# Tuning a minibinder against the naphthalene 1,2-dioxygenase ferredoxin

On the ferredoxin subunit of the naphthalene 1,2-dioxygenase system lies a patch where phenylalanine, proline and leucine side chains sit among glutamines and acidic residues. A 64-residue helical minibinder covers this surface. Every structure and binding outcome here is computed, with nothing measured.

Target sequence: MTVLNKKQSFIYETKAWRIVMSWIGVCDAEQVQEDFPFSGNVEGKEIGVYLIDGEYYALEDVCPHAYALLSQGFVEDGKVECPLHEAVFDVKTGQCLHGPGGRNLNRYPVRVFENQIQITFVEETVA

Starting binder: SEEEYRREYEEYIRDLRRAKADYKRIYRRNRKTDDGALEEAFRLYVERLDEIKEEYEEFLRANQ

Computed backbone of the complex, before any changes:
């Protein structure tokens, strides 16, 4: 059980729909290093957190091409390479730069709050 | 102690970095070879990462 999984939610409502935004704790900021991303399961999703040029980025961690975690691969020049296949992704945008039949990675908003890395899953529901 | 926790965390990070560096050398030599050597090395690499994590978590449990 981790104390970093506290959830903070903000709800904005209009006539026909509302947006739910929840910030979920992932890890301490020190656990994310320039050349060594953090990997963790956050509410059932494998998430990788990267530090590039002083800014944090959160991406889905399962490589679209194979059963491998991208955070276990190689980070250079703002790119991550899958540890098993030659798939390469831009960390800042999630864009697939190289690899057969690849798709872009899902990105998650990230912030630092009280020295904790937090991400959000933005959900839209119709009231 | 605080000093003991810091030393263990630094060793944990160093071990993770070493495991990745060792695997990266194998990856560079074998990424275009289709004889199963890369998949075997990858399995061993992931096992080593899991071992390192479990050792660290055991330390945390034993010192709580």
């Amino acid at each position: 059980m981790t104390v970093l999984n506290k959830k903070q939610s903000f709800i904005y409502e209009t006539k026909a729909w509302r947006i739910v935004m929840s910030w979920i704790g992932v890890c301490d900021a020190e656990q994310v290093q320039e050349d060594f991303p953090f990997s963790g399961n956050v509410e059932g999703k494998e998430i990788g957190v990267y530090l590039i040029d002083g800014e944090y980025y959160a991406l889905e961690d399962v490589c679209p091409h194979a059963y491998a975690l991208l955070s276990q691969g190689f980070v250079e020049d703002g790119k991550v390479e899958c540890p098993l296949h030659e798939a390469v992704f831009d960390v800042k945008t999630g864009q697939c730069l190289h690899g057969p039949g690849g798709r872009n990675l899902n990105r998650y908003p990230v912030r630092v709050f009280e020295n904790q890395i937090q991400i959000t899953f933005v959900e839209e529901t119709v009231a | 102690s605080e000093e003991e926790y810091r030393r263990e965390y630094e060793e944990y990070i160093r071990d993770l970095r070493r495991a990745k560096a060792d695997y990266k050398r194998i990856y560079r030599r074998n990424r275009k070879t289709d004889d199963g050597a890369l998949e075997e090395a990858f399995r061993l690499y992931v096992e080593r990462l899991d071992e390192i994590k479990e050792e660290y978590e055991e330390f945390l449990r034993a010192n709580q």

The binder's first helix runs across target Phe36, Phe74 and Pro83, while its second meets target Ala68, Gln72, Pro83 and Leu84. Each design mutates the parent sequence, meaning the best binder so far.

## 1. Tyr23→Gly

Problem: What does Tyr23→Gly do in the first helix?

Solution: It ranks far worse. Binder Tyr23 rests against target Phe74 and Pro83 and hydrogen-bonds to the Pro83 backbone. With glycine, no reliable complex emerges, plausibly because the ring and hydroxyl are both gone.

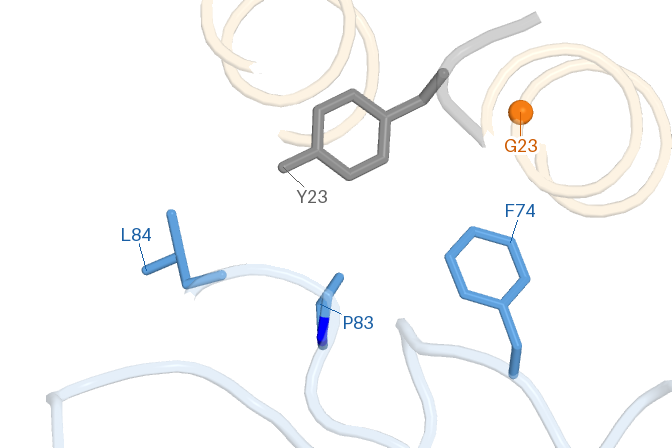
Tyr23→Gly near target Phe74, Pro83 and Leu84, with the old side chain gray, the new residue orange and the target blue. These views use one predicted model apiece and draw its polar contacts as dashes; the discussion ignores those that don't recur across predictions.

## 2. Lys20→Ala/Val46→Gln

Problem: How does Lys20→Ala/Val46→Gln, one mutation in each helix, fare?

Solution: It comes out behind in the prediction. Binder Lys20 touches target Phe36, Gln72 and Phe74 and hydrogen-bonds to the Ser71 and Gly73 backbones; alanine keeps only Phe36. Binder Lys24 also loses its salt bridge to target Glu76. New hydrogen bonds, including one from binder Gln46 to target Gln72, apparently cannot compensate.

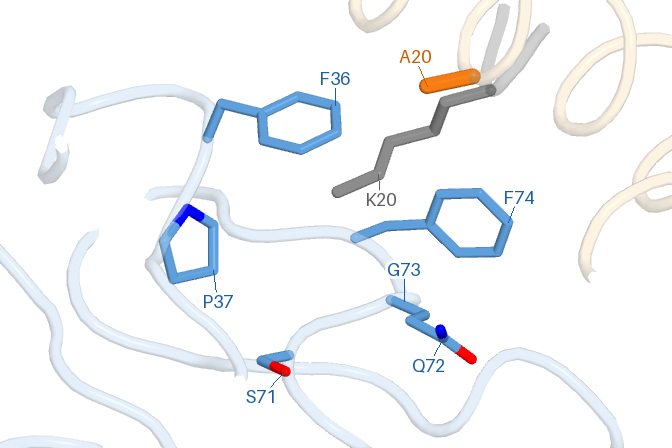
Lys20→Ala beside target Phe36, Ser71, Gln72, Gly73 and Phe74.

## 3. Lys20→Arg/Phe42→Ala

Problem: What follows from Lys20→Arg/Phe42→Ala, which alters both helices?

Solution: The predicted effect is negative. Arginine trades lysine's backbone bonds for a salt bridge and backbone hydrogen bond with target Asp35. Binder Phe42 covers target Ala68, Pro83 and Leu84, whereas alanine reaches only Leu84. That lost packing may be the cost, though the pair leaves this unresolved.

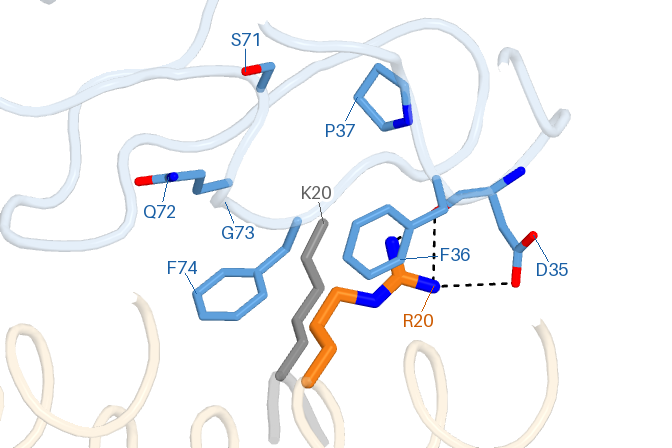
Lys20→Arg beside target Asp35, Phe36 and Phe74.

## 4. Lys20→Phe

Problem: What if Lys20→Phe makes this first-helix position aromatic?

Solution: The design is far less likely to bind, by the model, and has no dependable placement. A rigid ring cannot donate lysine's hydrogen bonds to the target backbone and may fit poorly here.

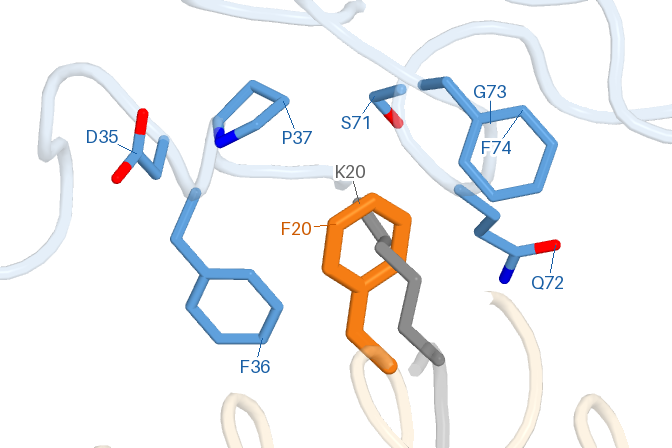
Lys20→Phe among target Phe36, Ser71, Gly73 and Phe74.

## 5. Phe42→Met/Tyr45→Gly

Problem: Where does Phe42→Met/Tyr45→Gly, in the second helix, rank?

Solution: It ranks far worse, with no convincing bound arrangement. The binder gives up the Phe42 ring along with Tyr45, which lies against target Gln72 and hydrogen-bonds to its backbone. Either loss could matter, and glycine may also loosen the helix.

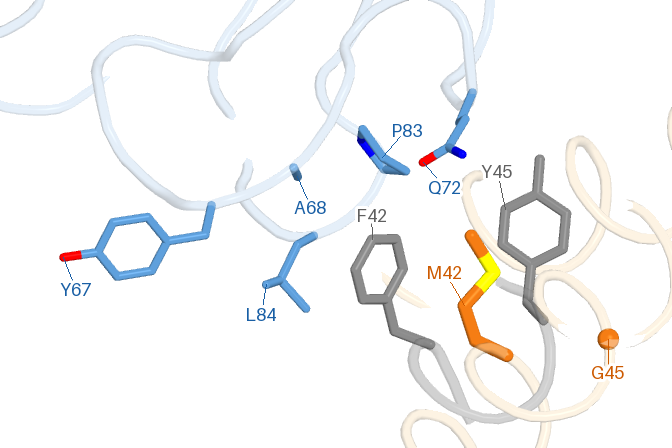
Phe42→Met/Tyr45→Gly laid onto the parent's pose, near target Ala68, Gln72, Pro83 and Leu84.

## 6. Phe42→Ile

Problem: What happens with Phe42→Ile, an exchange of hydrophobic residues?

Solution: It is predicted to diminish binding sharply, leaving the binder's position uncertain. Hydrophobicity alone seems insufficient: short, branched isoleucine probably cannot span target Ala68, Pro83 and Leu84 as the flat ring does.

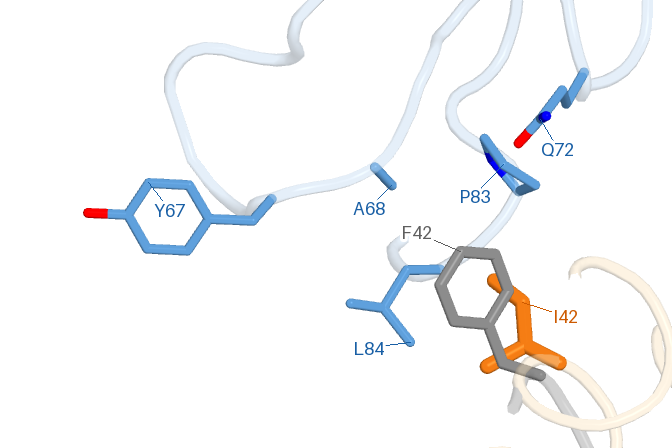
Phe42→Ile facing target Ala68, Pro83 and Leu84.

## 7. Tyr45→Glu/Val46→Ile

Problem: How does the second helix respond to Tyr45→Glu/Val46→Ile?

Solution: The design falls far behind in the prediction and finds no clear docking position. Glutamate replaces the ring on target Gln72 and brings negative charge toward an acidic surface. Binder Val46 only grazes that glutamine, so the tyrosine is the likelier, though unproven, loss that matters.

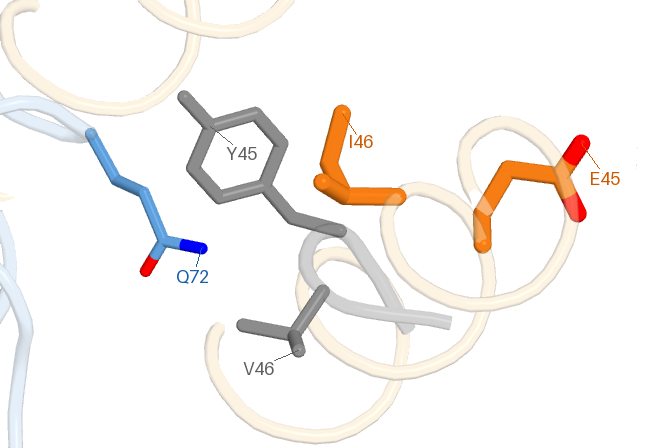
Tyr45→Glu/Val46→Ile laid onto the parent's pose beside target Gln72.

## 8. Tyr23→Arg/Leu38→Arg

Problem: What comes of Tyr23→Arg/Leu38→Arg, adding positive charge to each helix?

Solution: The predicted effect is strongly negative, and no trustworthy complex forms. Binder Tyr23 sits on target Phe74 and Pro83, while binder Leu38 brushes target Leu84. These nonpolar partners probably suit arginine poorly, despite the acids elsewhere.

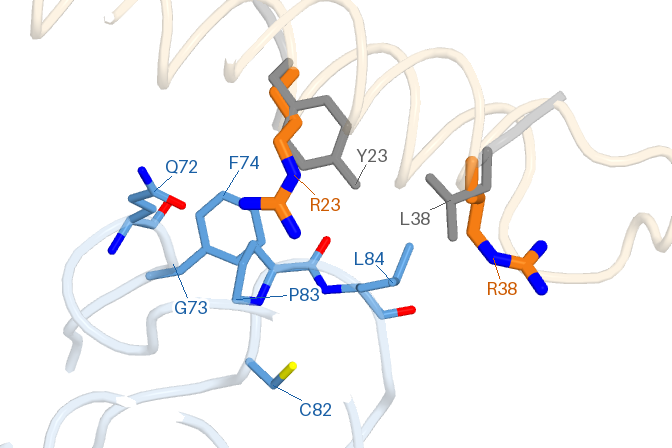
Tyr23→Arg/Leu38→Arg laid onto the parent's pose, near target Phe74, Pro83 and Leu84.

## 9. Lys24→Met

Problem: How does Lys24→Met, in the first helix, compare with the parent sequence?

Solution: It ranks far worse and cannot be placed reliably. Binder Lys24 leans on target Phe74 and forms a salt bridge with target Glu76. Methionine has a similar shape but no charge, suggesting that the charged tip matters.

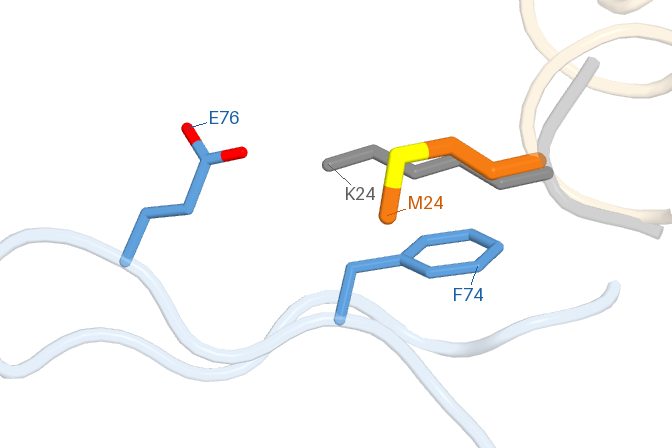
Lys24→Met beside target Phe74 and Glu76.

## 10. Lys24→Phe/Leu38→Trp

Problem: What about Lys24→Phe/Leu38→Trp, adding an aromatic residue to each helix?

Solution: By the model, binding becomes much less likely, with no settled interface. Binder position 24 again loses its charge near target Glu76, and tryptophan might crowd target Leu84. Their effects cannot be separated here.

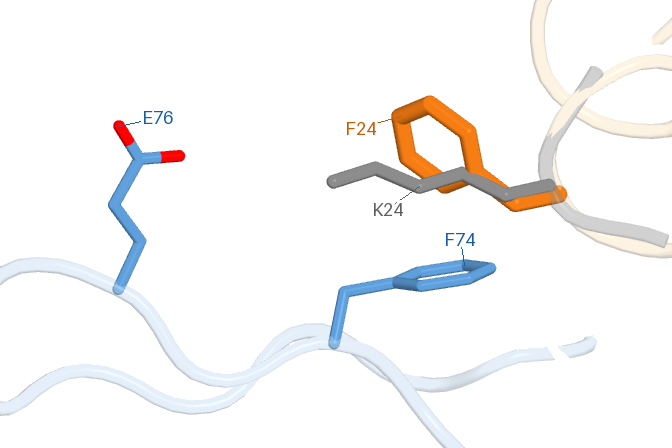
Lys24→Phe beside target Phe74 and Glu76.

## 11. Tyr23→Leu

Problem: What is the effect of Tyr23→Leu in the first helix?

Solution: It comes out far behind in the prediction, without a credible bound structure. Leucine is nonpolar, like target Phe74 and Pro83, but it lacks the flat ring and backbone-bonding hydroxyl. Together with glycine's result, this suggests a specific fit for tyrosine.

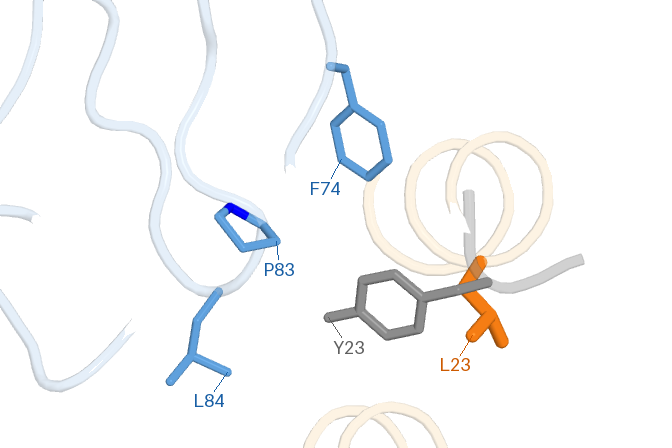
Tyr23→Leu laid onto the parent's pose, near target Phe74, Pro83 and Leu84.

## 12. Leu16→Tyr

Problem: What does Leu16→Tyr do, earlier in the same helix?

Solution: It is predicted to boost binding and becomes the parent sequence. Tyrosine keeps leucine's contact with target Phe36 and adds a hydrogen bond to the target Ser71 backbone. Binder Tyr9 and Tyr12 also settle against that phenylalanine, and Tyr9 bonds to the target Glu30 backbone.

This aromatic cluster may outweigh the losses: binder Arg17 lets go of target Gln33 and Phe36, and binder Lys20 of target Ser71.

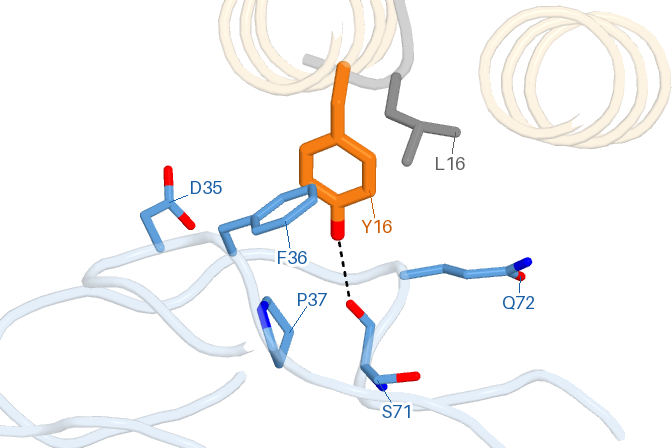
Leu16→Tyr near target Phe36 and Ser71.

## 13. Ile13→Met/Arg31→Phe

Problem: How does Ile13→Met/Arg31→Phe, in the first helix and following loop, fare?

Solution: It ranks about the same, so neither mutation is kept. Methionine retains isoleucine's contact with target Phe36 and also reaches target Gln33. Phenylalanine still touches target Glu86 but forfeits arginine's salt bridge. Gains and losses may cancel.

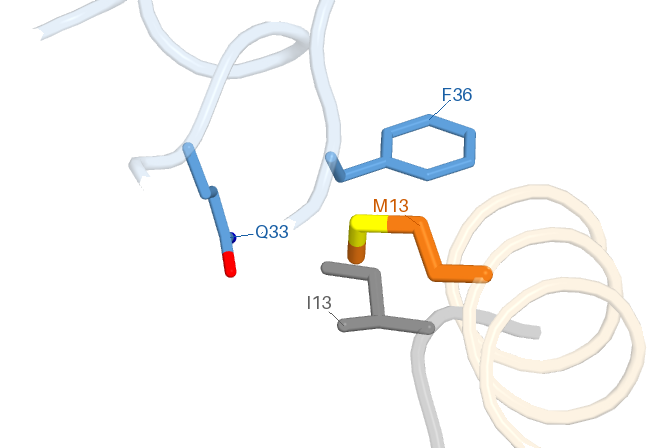
Ile13→Met beside target Gln33 and Phe36.

## 14. Lys24→Ile/Leu49→Asn

Problem: What results from Lys24→Ile/Leu49→Asn, one mutation per helix?

Solution: The predicted effect is large and negative, leaving the interface unresolved. Isoleucine cannot pair with target Glu76 as lysine does, and polar asparagine replaces a leucine resting on target Gln72. The result fits the earlier losses of binder Lys24, though both mutations may contribute.

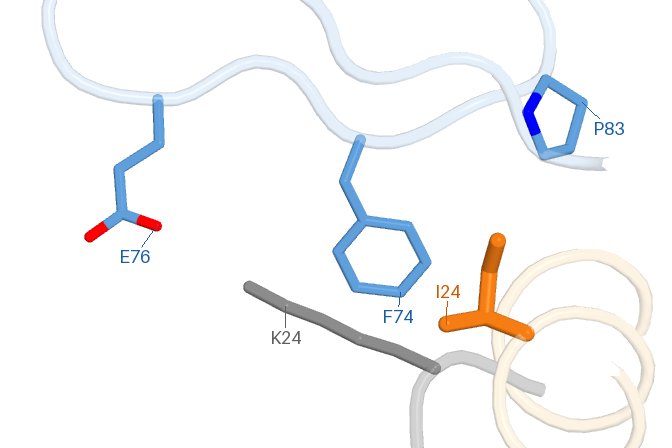
Lys24→Ile near target Phe74, Glu76 and Pro83.

## 15. Tyr27→Ile/Tyr45→Asn

Problem: Where does Tyr27→Ile/Tyr45→Asn, replacing a tyrosine in each helix, land?

Solution: It ranks far worse, with no well-defined complex. Binder Tyr27 contacts target Phe74, Glu81, Pro83 and Leu84, hydrogen-bonding to Glu81 and the His85 backbone. Isoleucine cannot make those bonds, and asparagine probably lacks binder Tyr45's reach toward target Gln72.

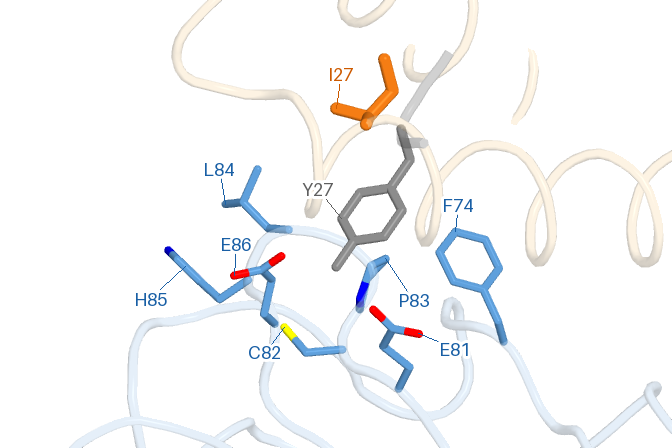
Tyr27→Ile laid onto the parent's pose, near target Phe74, Glu81, Pro83 and His85.

## 16. Ile13→Met/Lys20→Arg

Problem: What happens with Ile13→Met/Lys20→Arg, both in the first helix?

Solution: The design comes out ahead in the prediction, and both mutations are kept. Methionine again adds contact with target Gln33. Arginine preserves the parent lysine's contact with target Phe74 and salt bridge to Asp35, while its backbone hydrogen bond goes to target Asp35 instead of Gly73.

Binder Arg17 regains its bond to target Gln33, binder Tyr9 moves to target Gln31, and binder Tyr16 loses its bond to target Ser71. Neither mutation is tested alone, so the credit belongs to the pair.

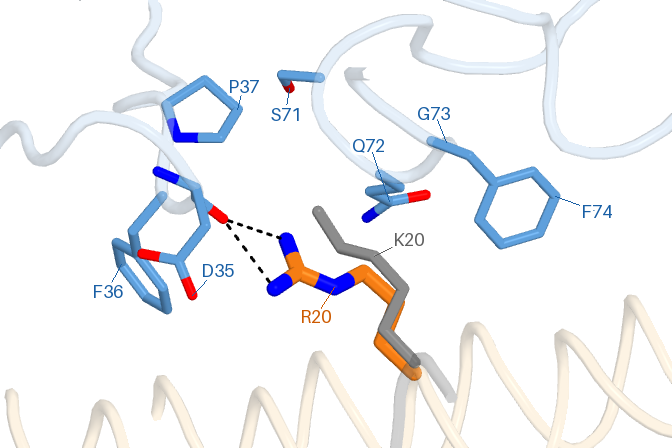
Lys20→Arg near target Asp35, Gly73 and Phe74.

## What this target wants

The best design carries Ile13→Met/Leu16→Tyr/Lys20→Arg and ranks far better than the start, with a confidently predicted interface.

Final binder: SEEEYRREYEEYMRDYRRARADYKRIYRRNRKTDDGALEEAFRLYVERLDEIKEEYEEFLRANQ

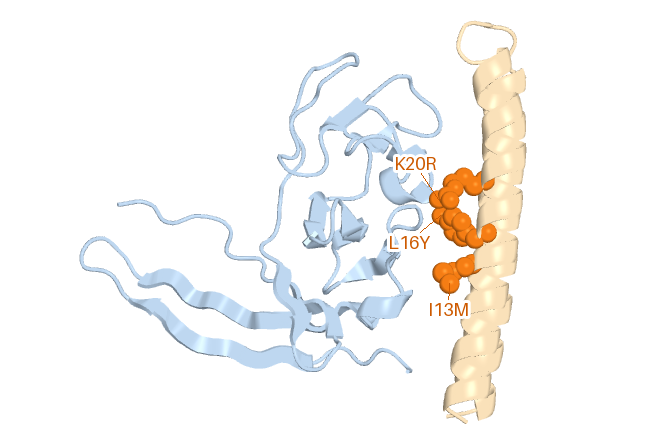
The whole final complex, with the target pale blue, the binder pale orange and side chains that differ from the start as orange spheres.

The predictions favor an aromatic core around target Pro83: binder Tyr23 and Tyr27, whose rings also cover target Phe74 while their hydroxyls reach the backbone, and binder Phe42, which extends over target Ala68 and Leu84. Binder Tyr45 and Leu49 cover target Gln72, though they, like Tyr27, are changed only in pairs. Around target Phe36, the model prefers a broad nonpolar cover from binder Tyr12, Met13 and Tyr16.

Long, positive side chains suit the acidic rim, with binder Arg17 and Arg20 at target Asp35, and binder Arg28 and Arg31 by target Glu81 and Glu86. Lysine is also favored at binder position 24, although its salt bridge is absent from the final model, so contacts do not fully explain why.

The predictions argue against shrinking the core aromatics or making them aliphatic, putting phenylalanine at binder position 20, and making position 24 hydrophobic. More tentatively, they discourage placing charge against the target's nonpolar center.